Biochemist: The target is the CRISPR-associated endoribonuclease Cas2 from Thermosipho: MRSIKYILVVYDVNEKRINKVHKVLKKYIIWQQNSTFEGNVTQANIKRMIYELNKKINSKEDSILIYFFNSKTVIRKEVDGIEKWNVSSNFI

The starting nanobody, numbered sequentially along its chain, is: QLQLVESGGGLVQAGGSLRLSCTASGSTLFMGWFRQGPGKEREFVAVIIWVRGQTYYVDSVKGRFTISRDNAKNTLYLQMNSLKSEDTAVYYCAAVGGRRNGTPYWGKGTRVTVSS

Predicted complex (target, then binder):
């Protein structure tokens, strides 16, 4: 059984890059209102999505946050350049 | 700044029910409930993702607690049924409000005491 996570992606990306970010996100999850996407994604596809997003953003100007939901906790992860994959915070 | 105000806590006998409310001063991406029992760390209880209304619960409350929202009032609810002494805690409302502000906002908490 693959590890599937329900995620909420919240982004604040410069207008000149927003369409590229949208194209990446649409491959994996569903657009919602207020600069958000959400849906069920495998752990492997989350890694692929993050890799592709990092290629499209400017880490000095853009912000992408990923929230993970499960039956134990809510985990926050910031996507901020290729070298920051392990930056995360828990609400607990 | 997003302000969160909880209400509805109190003393109740085991097997009883309470409904908690949390009113937010503005829009949120998601809201949820956490609780802290005596001598314990704060733990996740339930969350609702505001736009789609998708919900998640800690296993120990599934079937007994229901999280819900009223979009018009910016108000989050937690209906707690079949309460047990283990549910005794201060219940905190939490929310994330903005795209650049990933830090959660917390209410002051409302105390729930379940007596035998």
């Amino acid at each position: 059984m693959r590890s599937i996570k329900y995620i909420l992606v919240v982004y604040d990306v410069n207008e000149k890059r927003i369409n590229k970010v949208h194209k990446v996100l649409k491959k994996y999850i569903i657009w919602q209102q207020n600069s958000t996407f959400e849906g069920n994604v495998t752990q492997a596809n989350i890694k692929r999505m993050i890799y592709e997003l990092n290629k499209k953003i400017n880490s000095k100007e853009d912000s992408i946050l990923i929230y993970f939901f499960n039956s134990k906790t809510v985990i926050r992860k910031e996507v901020d350049g290729i070298e920051k994959w392990n930056v995360s915070s828990n609400f607990i | 700044q997003l302000q969160l105000v909880e209400s509805g806590g109190g003393l109740v006998q085991a097997g009883g029910s309470l409904r908690l409310s949390c009113t937010a001063s503005g829009s949120t991406l998601f809201m949820g409930w956490f609780r802290q029992g005596p001598g314990k760390e704060r733990e996740f209880v339930a969350v609702i993702i505001w736009v789609r209304g998708q919900t998640y619960y800690v296993d120990s409350v599934k079937g007994r607690f229901t999280i819900s929202r009223d979009n018009a009032k910016n108000t989050l609810y937690l209906q707690m049924n079949s309460l047990k002494s283990e549910d005794t805690a201060v219940y905190y409302c939490a929310a994330v409000g903005g795209r650049r502000n990933g830090t959660p906002y917390w209410g002051k908490g409302t105390r729930v005491t379940v007596s035998s």

Structural biologist: Every structure and binding outcome we discuss is computed rather than measured.

Biochemist: Is the nanobody's Q54->V variant worse at binding the target than the starting design?

Structural biologist: No, it is predicted to be better. Both side chains rest against target Y6, and nonpolar valine may suit that ring better. Elsewhere, binder F44 picks up target S71 and binder W106 reaches target F91, while binder R99 loses its salt bridge to target D12. This variant becomes the template, the best design so far and the base for further changes.

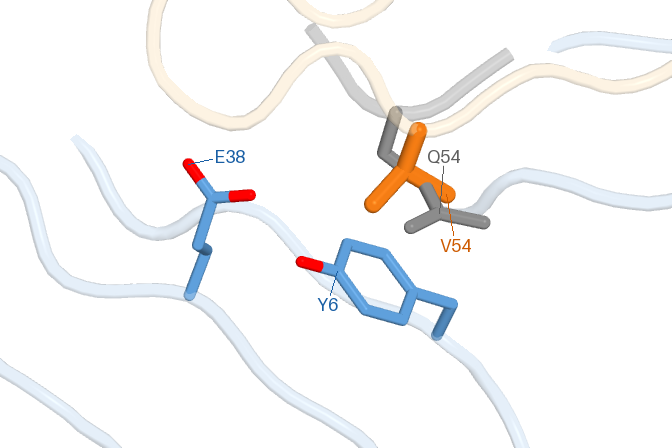
Q54->V beside target Y6 and E38, with the old side chain gray, the new one orange and target residues blue. These views use one predicted model apiece and draw its polar contacts as dashes; some don't hold up in repeat predictions, and the text doesn't count them.

Biochemist: Does F30->Y make this nanobody a better binder?

Structural biologist: No, a far worse one in the predictions. Binder F30 nestles among target L8, Y67, F69, V74 and F91, whereas the tyrosine variant cannot be placed reliably. Burying a hydroxyl among such greasy neighbors is probably costly.

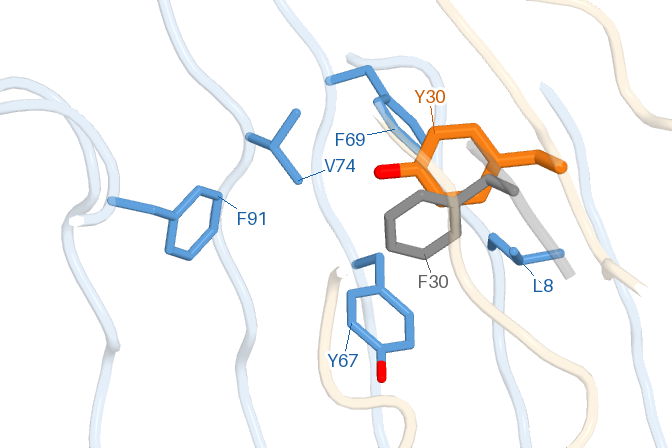
F30->Y with target L8, Y67, F69, V74 and F91.

Biochemist: Is the binder improved by V47->W?

Structural biologist: It appears not; predicted binding worsens sharply. Tryptophan keeps valine's contacts with target F69 and V74 and adds F91. However, binder F44 loses target T73, and binder R52 loses its hydrogen bond to target Y6, suggesting that the large ring pushes the surfaces out of register.

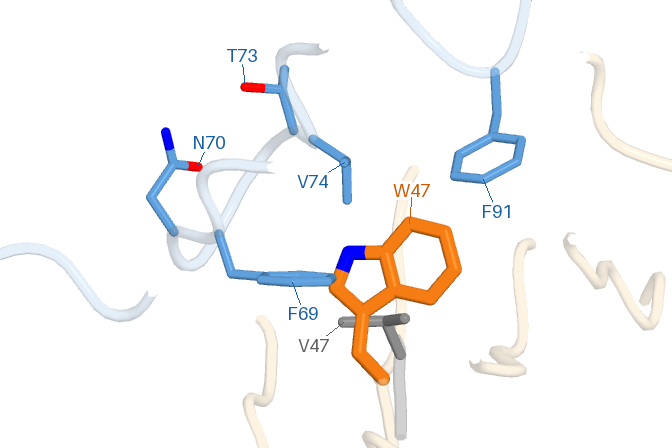
V47->W with target F69, N70, T73, V74 and F91.

Biochemist: Is the T103->D variant worse at binding than the template?

Structural biologist: No, it is modelled as better. Binder T103 only grazes target R76, while aspartate forms a salt bridge with it. Pairing those opposite charges is the likely source of the gain, and D103 joins V54 in the template.

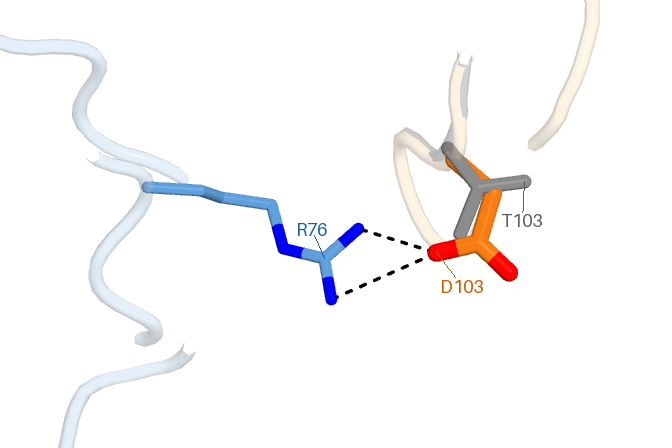
T103->D beside target R76.

Biochemist: Does P104->V make it a better binder?

Structural biologist: No, it is predicted to be a much worse one. Binder P104 lies against target F91, and with valine no convincing bound arrangement emerges. Valine is also nonpolar, so the missing ingredient may be proline's ring, which restricts the backbone and could hold this loop in shape.

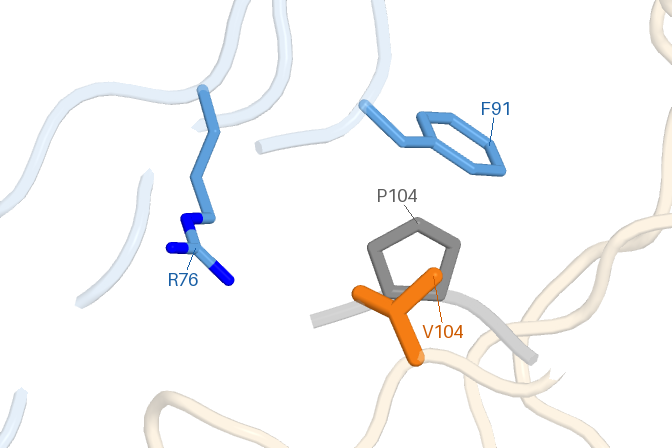
P104->V with target R76 and F91.

Biochemist: Is the nanobody improved by V96->G?

Structural biologist: It appears not; computed binding falls steeply. Binder V96 touches target Y67 and F91, and the glycine variant has no dependable placement. Removing the side chain probably leaves a gap beside those rings and loosens the binder's loop.

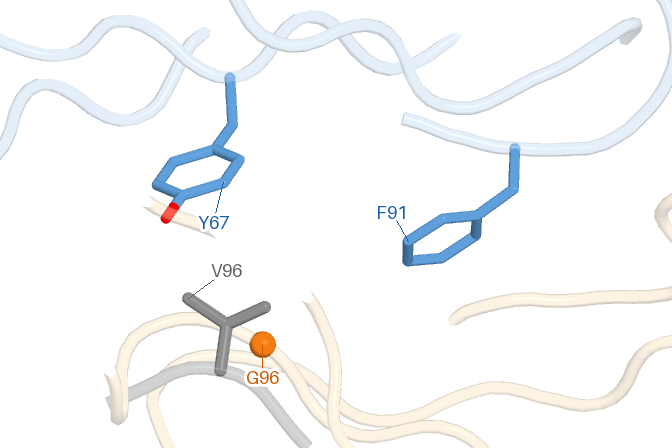
V96->G with target Y67 and F91.

Biochemist: Is the R52->H variant worse at binding than the template?

Structural biologist: Yes, it is predicted to be worse. Both residues lie against target Q32 and E38, but histidine trades arginine's hydrogen bond to target Y6 for one to Q32. That may be a poor exchange, or the rigid ring may fit less comfortably.

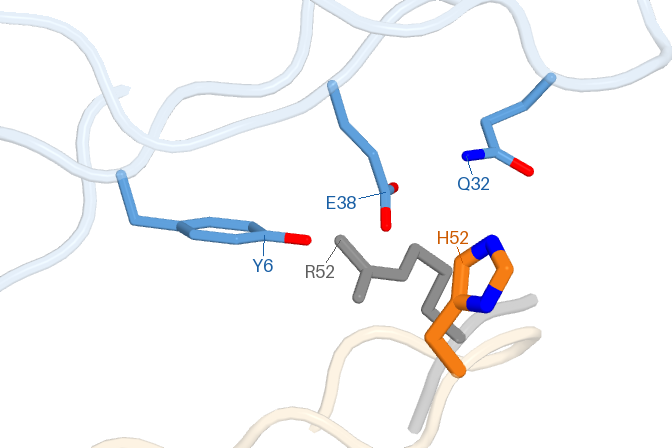
R52->H with target Y6, Q32 and E38.

Biochemist: Does I49->L make this a better binder?

Structural biologist: No, a worse one, as modelled. Either side chain meets target Y6 and F69, so the local contacts don't explain it. Binder N101 does lose a backbone hydrogen bond to target R76, hinting that different branching subtly shifts the fit.

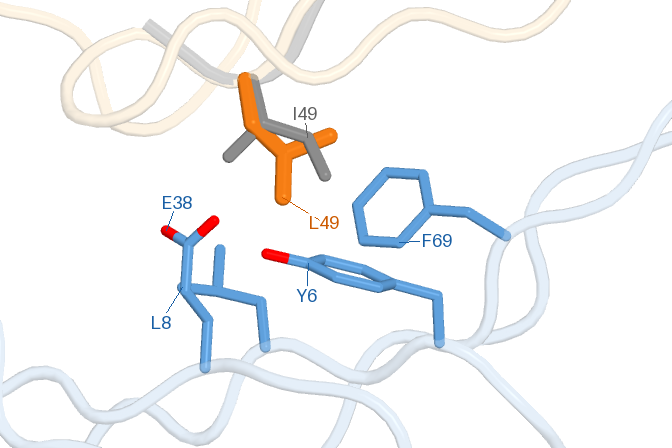
I49->L with target Y6, L8, E38 and F69.

Biochemist: Is the binder improved by I49->W?

Structural biologist: It appears not; expected binding is far worse. Isoleucine fits against target Y6 and F69, but tryptophan yields no trustworthy complex. The space beside those rings is probably too tight for it.

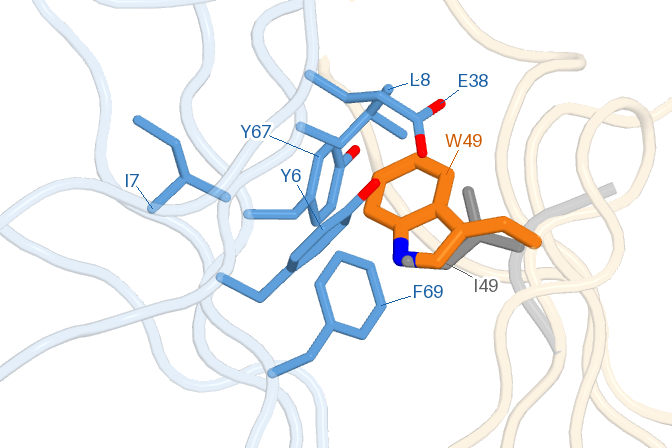
I49->W laid onto the earlier design's pose, with target Y6, I7, L8, E38, Y67 and F69.

Biochemist: Is the R52->S variant worse at binding than the template?

Structural biologist: No, its predicted binding is better. Serine gives up arginine's hydrogen bond to target Y6 and its packing against Q32 and E38, and instead hydrogen-bonds to E38. Binder I49 now reaches target E38 too, though binder F44 loses target V74. A short polar side chain may allow a snugger fit. S52 enters the template.

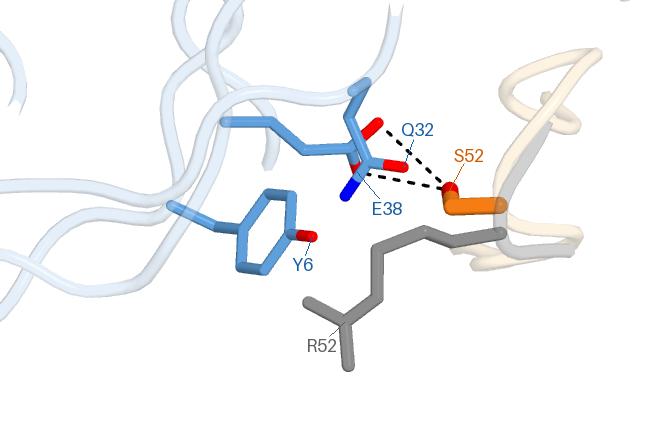
R52->S with target Y6, Q32 and E38.

Biochemist: On this template, does F30->Y make a better binder?

Structural biologist: No, again a far worse one by prediction. Tyrosine keeps phenylalanine's contacts with target Y67, F69 and V74 but loses L8 and I92, and binder I49 parts from target E38. The hydroxyl seems to stop the ring from settling into this hydrophobic patch.

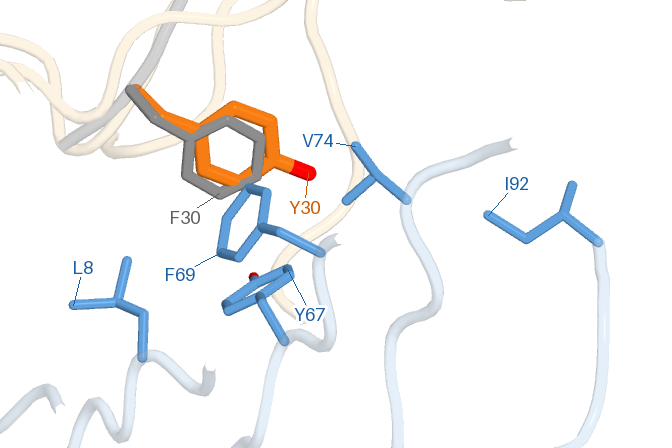
F30->Y with target L8, Y67, F69, V74 and I92.

Biochemist: Is the nanobody improved by G102->Y?

Structural biologist: It appears not; modelled binding worsens. The glycine backbone hydrogen-bonds to target Y67 and R76. Tyrosine adds packing against target V10 and L65 but drops the R76 bond. Binder R100 also loses its salt bridge to target D12, and binder F30 and I49 lose target I92 and E38, respectively. Making room for the ring apparently costs more than it returns.

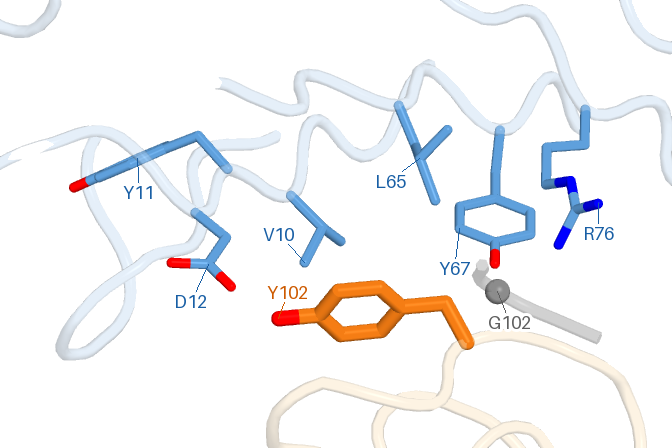
G102->Y with target V10, Y11, D12, L65, Y67 and R76.

Biochemist: Is the I49->E variant worse at binding than the template?

Structural biologist: Yes, it is computed to be far worse, with no credible docking position. Binder I49 sits against target Y6, E38 and F69. Glutamate would probably bury a negative charge there, right beside the target's own negative E38.

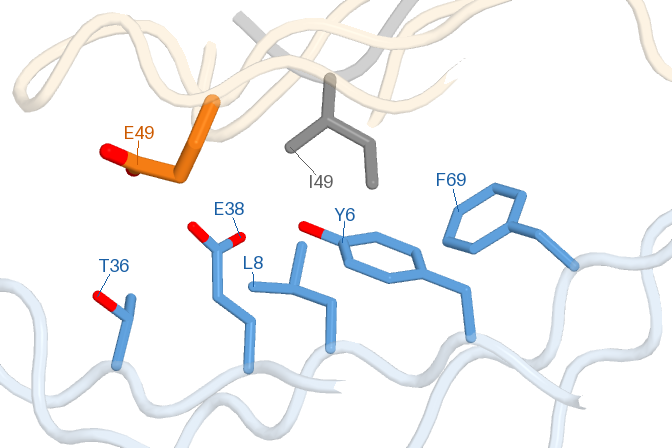
I49->E with target Y6, L8, T36, E38 and F69.

Biochemist: Does F30->L make it a better binder?

Structural biologist: No, the prediction is a worse one. Leucine retains target Y67 and F69 and gains F91, but lets go of L8, V74 and I92. Binder I49 gains target L8, while target S71 exchanges its contact with binder F44 for hydrogen bonds to binder D59. Leucine likely fills the patch less completely than phenylalanine.

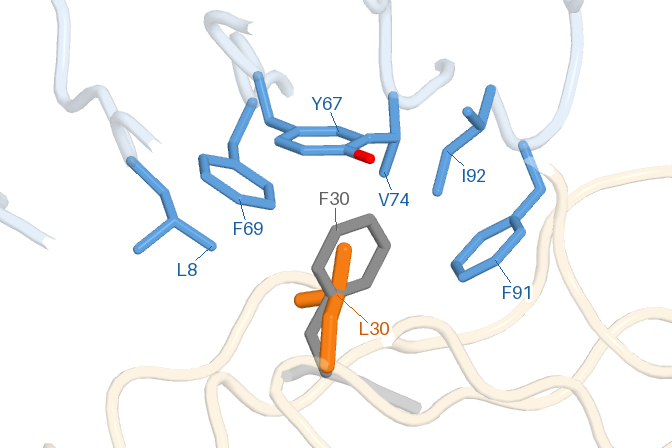
F30->L with target L8, Y67, F69, V74, F91 and I92.

Biochemist: Is the binder improved by G98->P?

Structural biologist: It appears not; predicted binding declines. Neither residue makes lasting contact with the target. Yet binder R100 loses its hydrogen bond to the backbone of target E61, and binder F30 and I49 lose target I92 and E38, respectively. Proline may act indirectly by reshaping the loop.

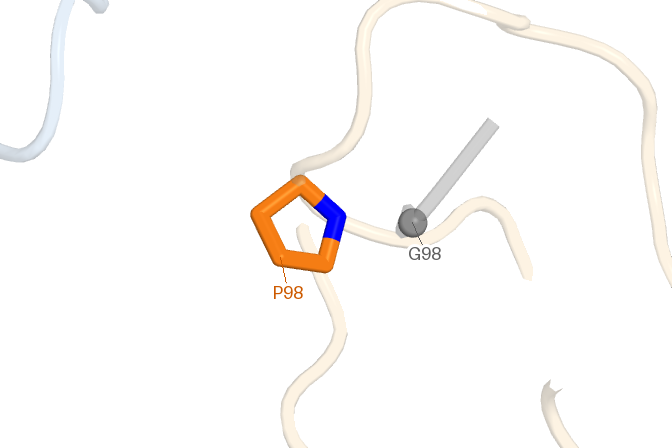
G98->P with the old binder laid onto the new pose and no target residue close enough to draw.

Biochemist: Is the N101->P variant worse at binding than the template?

Structural biologist: Yes, it is expected to be worse. Proline touches target V10 but forfeits asparagine's backbone hydrogen bond to target R76. Binder R100 loses its salt bridge to target D12 and hydrogen bond to target E61, and binder I49 slips off target E38. The constrained backbone probably misaligns the loop's polar groups.

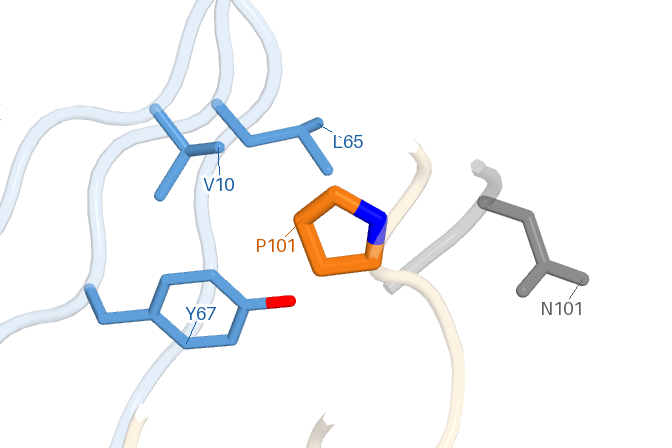
N101->P with the old binder laid onto the new pose, beside target V10, L65 and Y67.

Biochemist: Does V96->I make this nanobody a better binder?

Structural biologist: No, a worse one in the models. Valine contacts target Y67 and I92, while isoleucine keeps only Y67. Taken with the glycine variant, this suggests a space closely matched to valine's size.

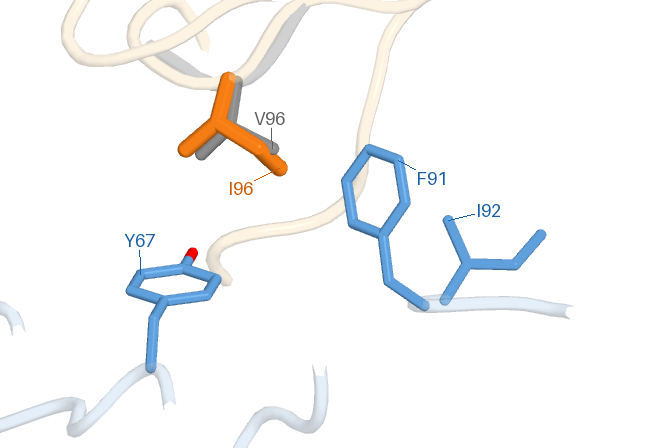
V96->I with target Y67, F91 and I92.

Biochemist: Is the binder improved by S52->G?

Structural biologist: It appears not; predicted binding worsens greatly. Serine's hydrogen bond to target E38 disappears, and glycine makes no consistent contact. Binder I49 moves from target E38 to L8, target V74 passes from binder V47 to F44, binder V51 gains target Q32, and binder N101 loses its backbone bond to target R76. So smallness alone is unlikely to explain serine's advantage; its hydroxyl or its less flexible backbone probably matters.

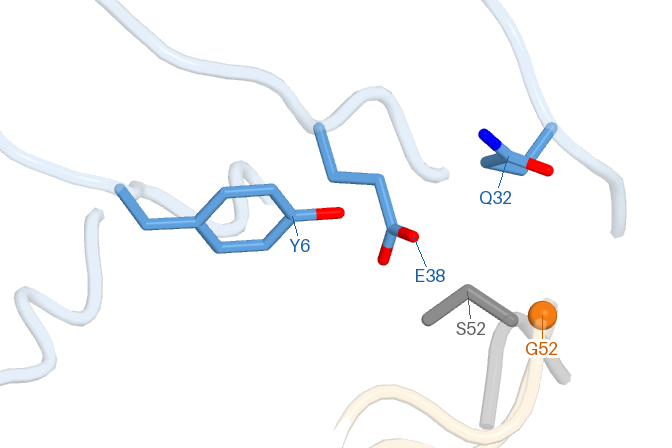
S52->G with target Y6, Q32 and E38.

Biochemist: Which design ranks highest overall?

Structural biologist: The template carrying Q54->V, T103->D and R52->S. It is predicted to bind far better than the start, with moderate confidence in the modelled interface. Its sequence is: QLQLVESGGGLVQAGGSLRLSCTASGSTLFMGWFRQGPGKEREFVAVIIWVSGVTYYVDSVKGRFTISRDNAKNTLYLQMNSLKSEDTAVYYCAAVGGRRNGDPYWGKGTRVTVSS

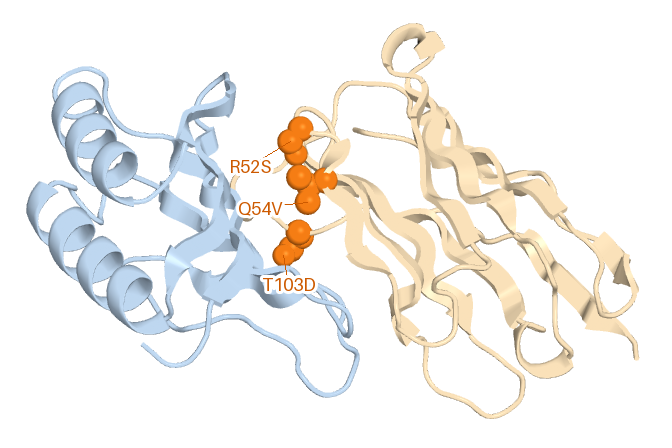
The whole final complex, with the target pale blue, the binder pale orange and side chains that differ from the start as orange spheres.

Biochemist: What does this target want from a binder?

Structural biologist: The predictions favor closely fitted hydrophobic side chains over the target's strands, around Y6, L8, Y67, F69 and V74. On the binder, that means phenylalanine at 30, isoleucine at 49 and valine at 47, 54 and 96, with proline at 104 against target I92. Binder F44 and Y56 also line the interface, though no variant tests them.

Around that core, they favor specific polar partners: binder S52 for target E38 and binder D103 for target R76. They also favor a binder loop that keeps G98, N101 and G102, with its backbone bonded to target Y67 and R76 and its R100 paired with target D12.

They disfavor a hydroxyl or a smaller side chain at binder position 30, tryptophan at 47 or 49, negative charge at 49, histidine at 52, glycine at 52 or 96, proline at 98 or 101, and bulk at 102. Even mild changes such as I49->L and V96->I lower predicted binding, so shape seems to matter here as much as hydrophobicity.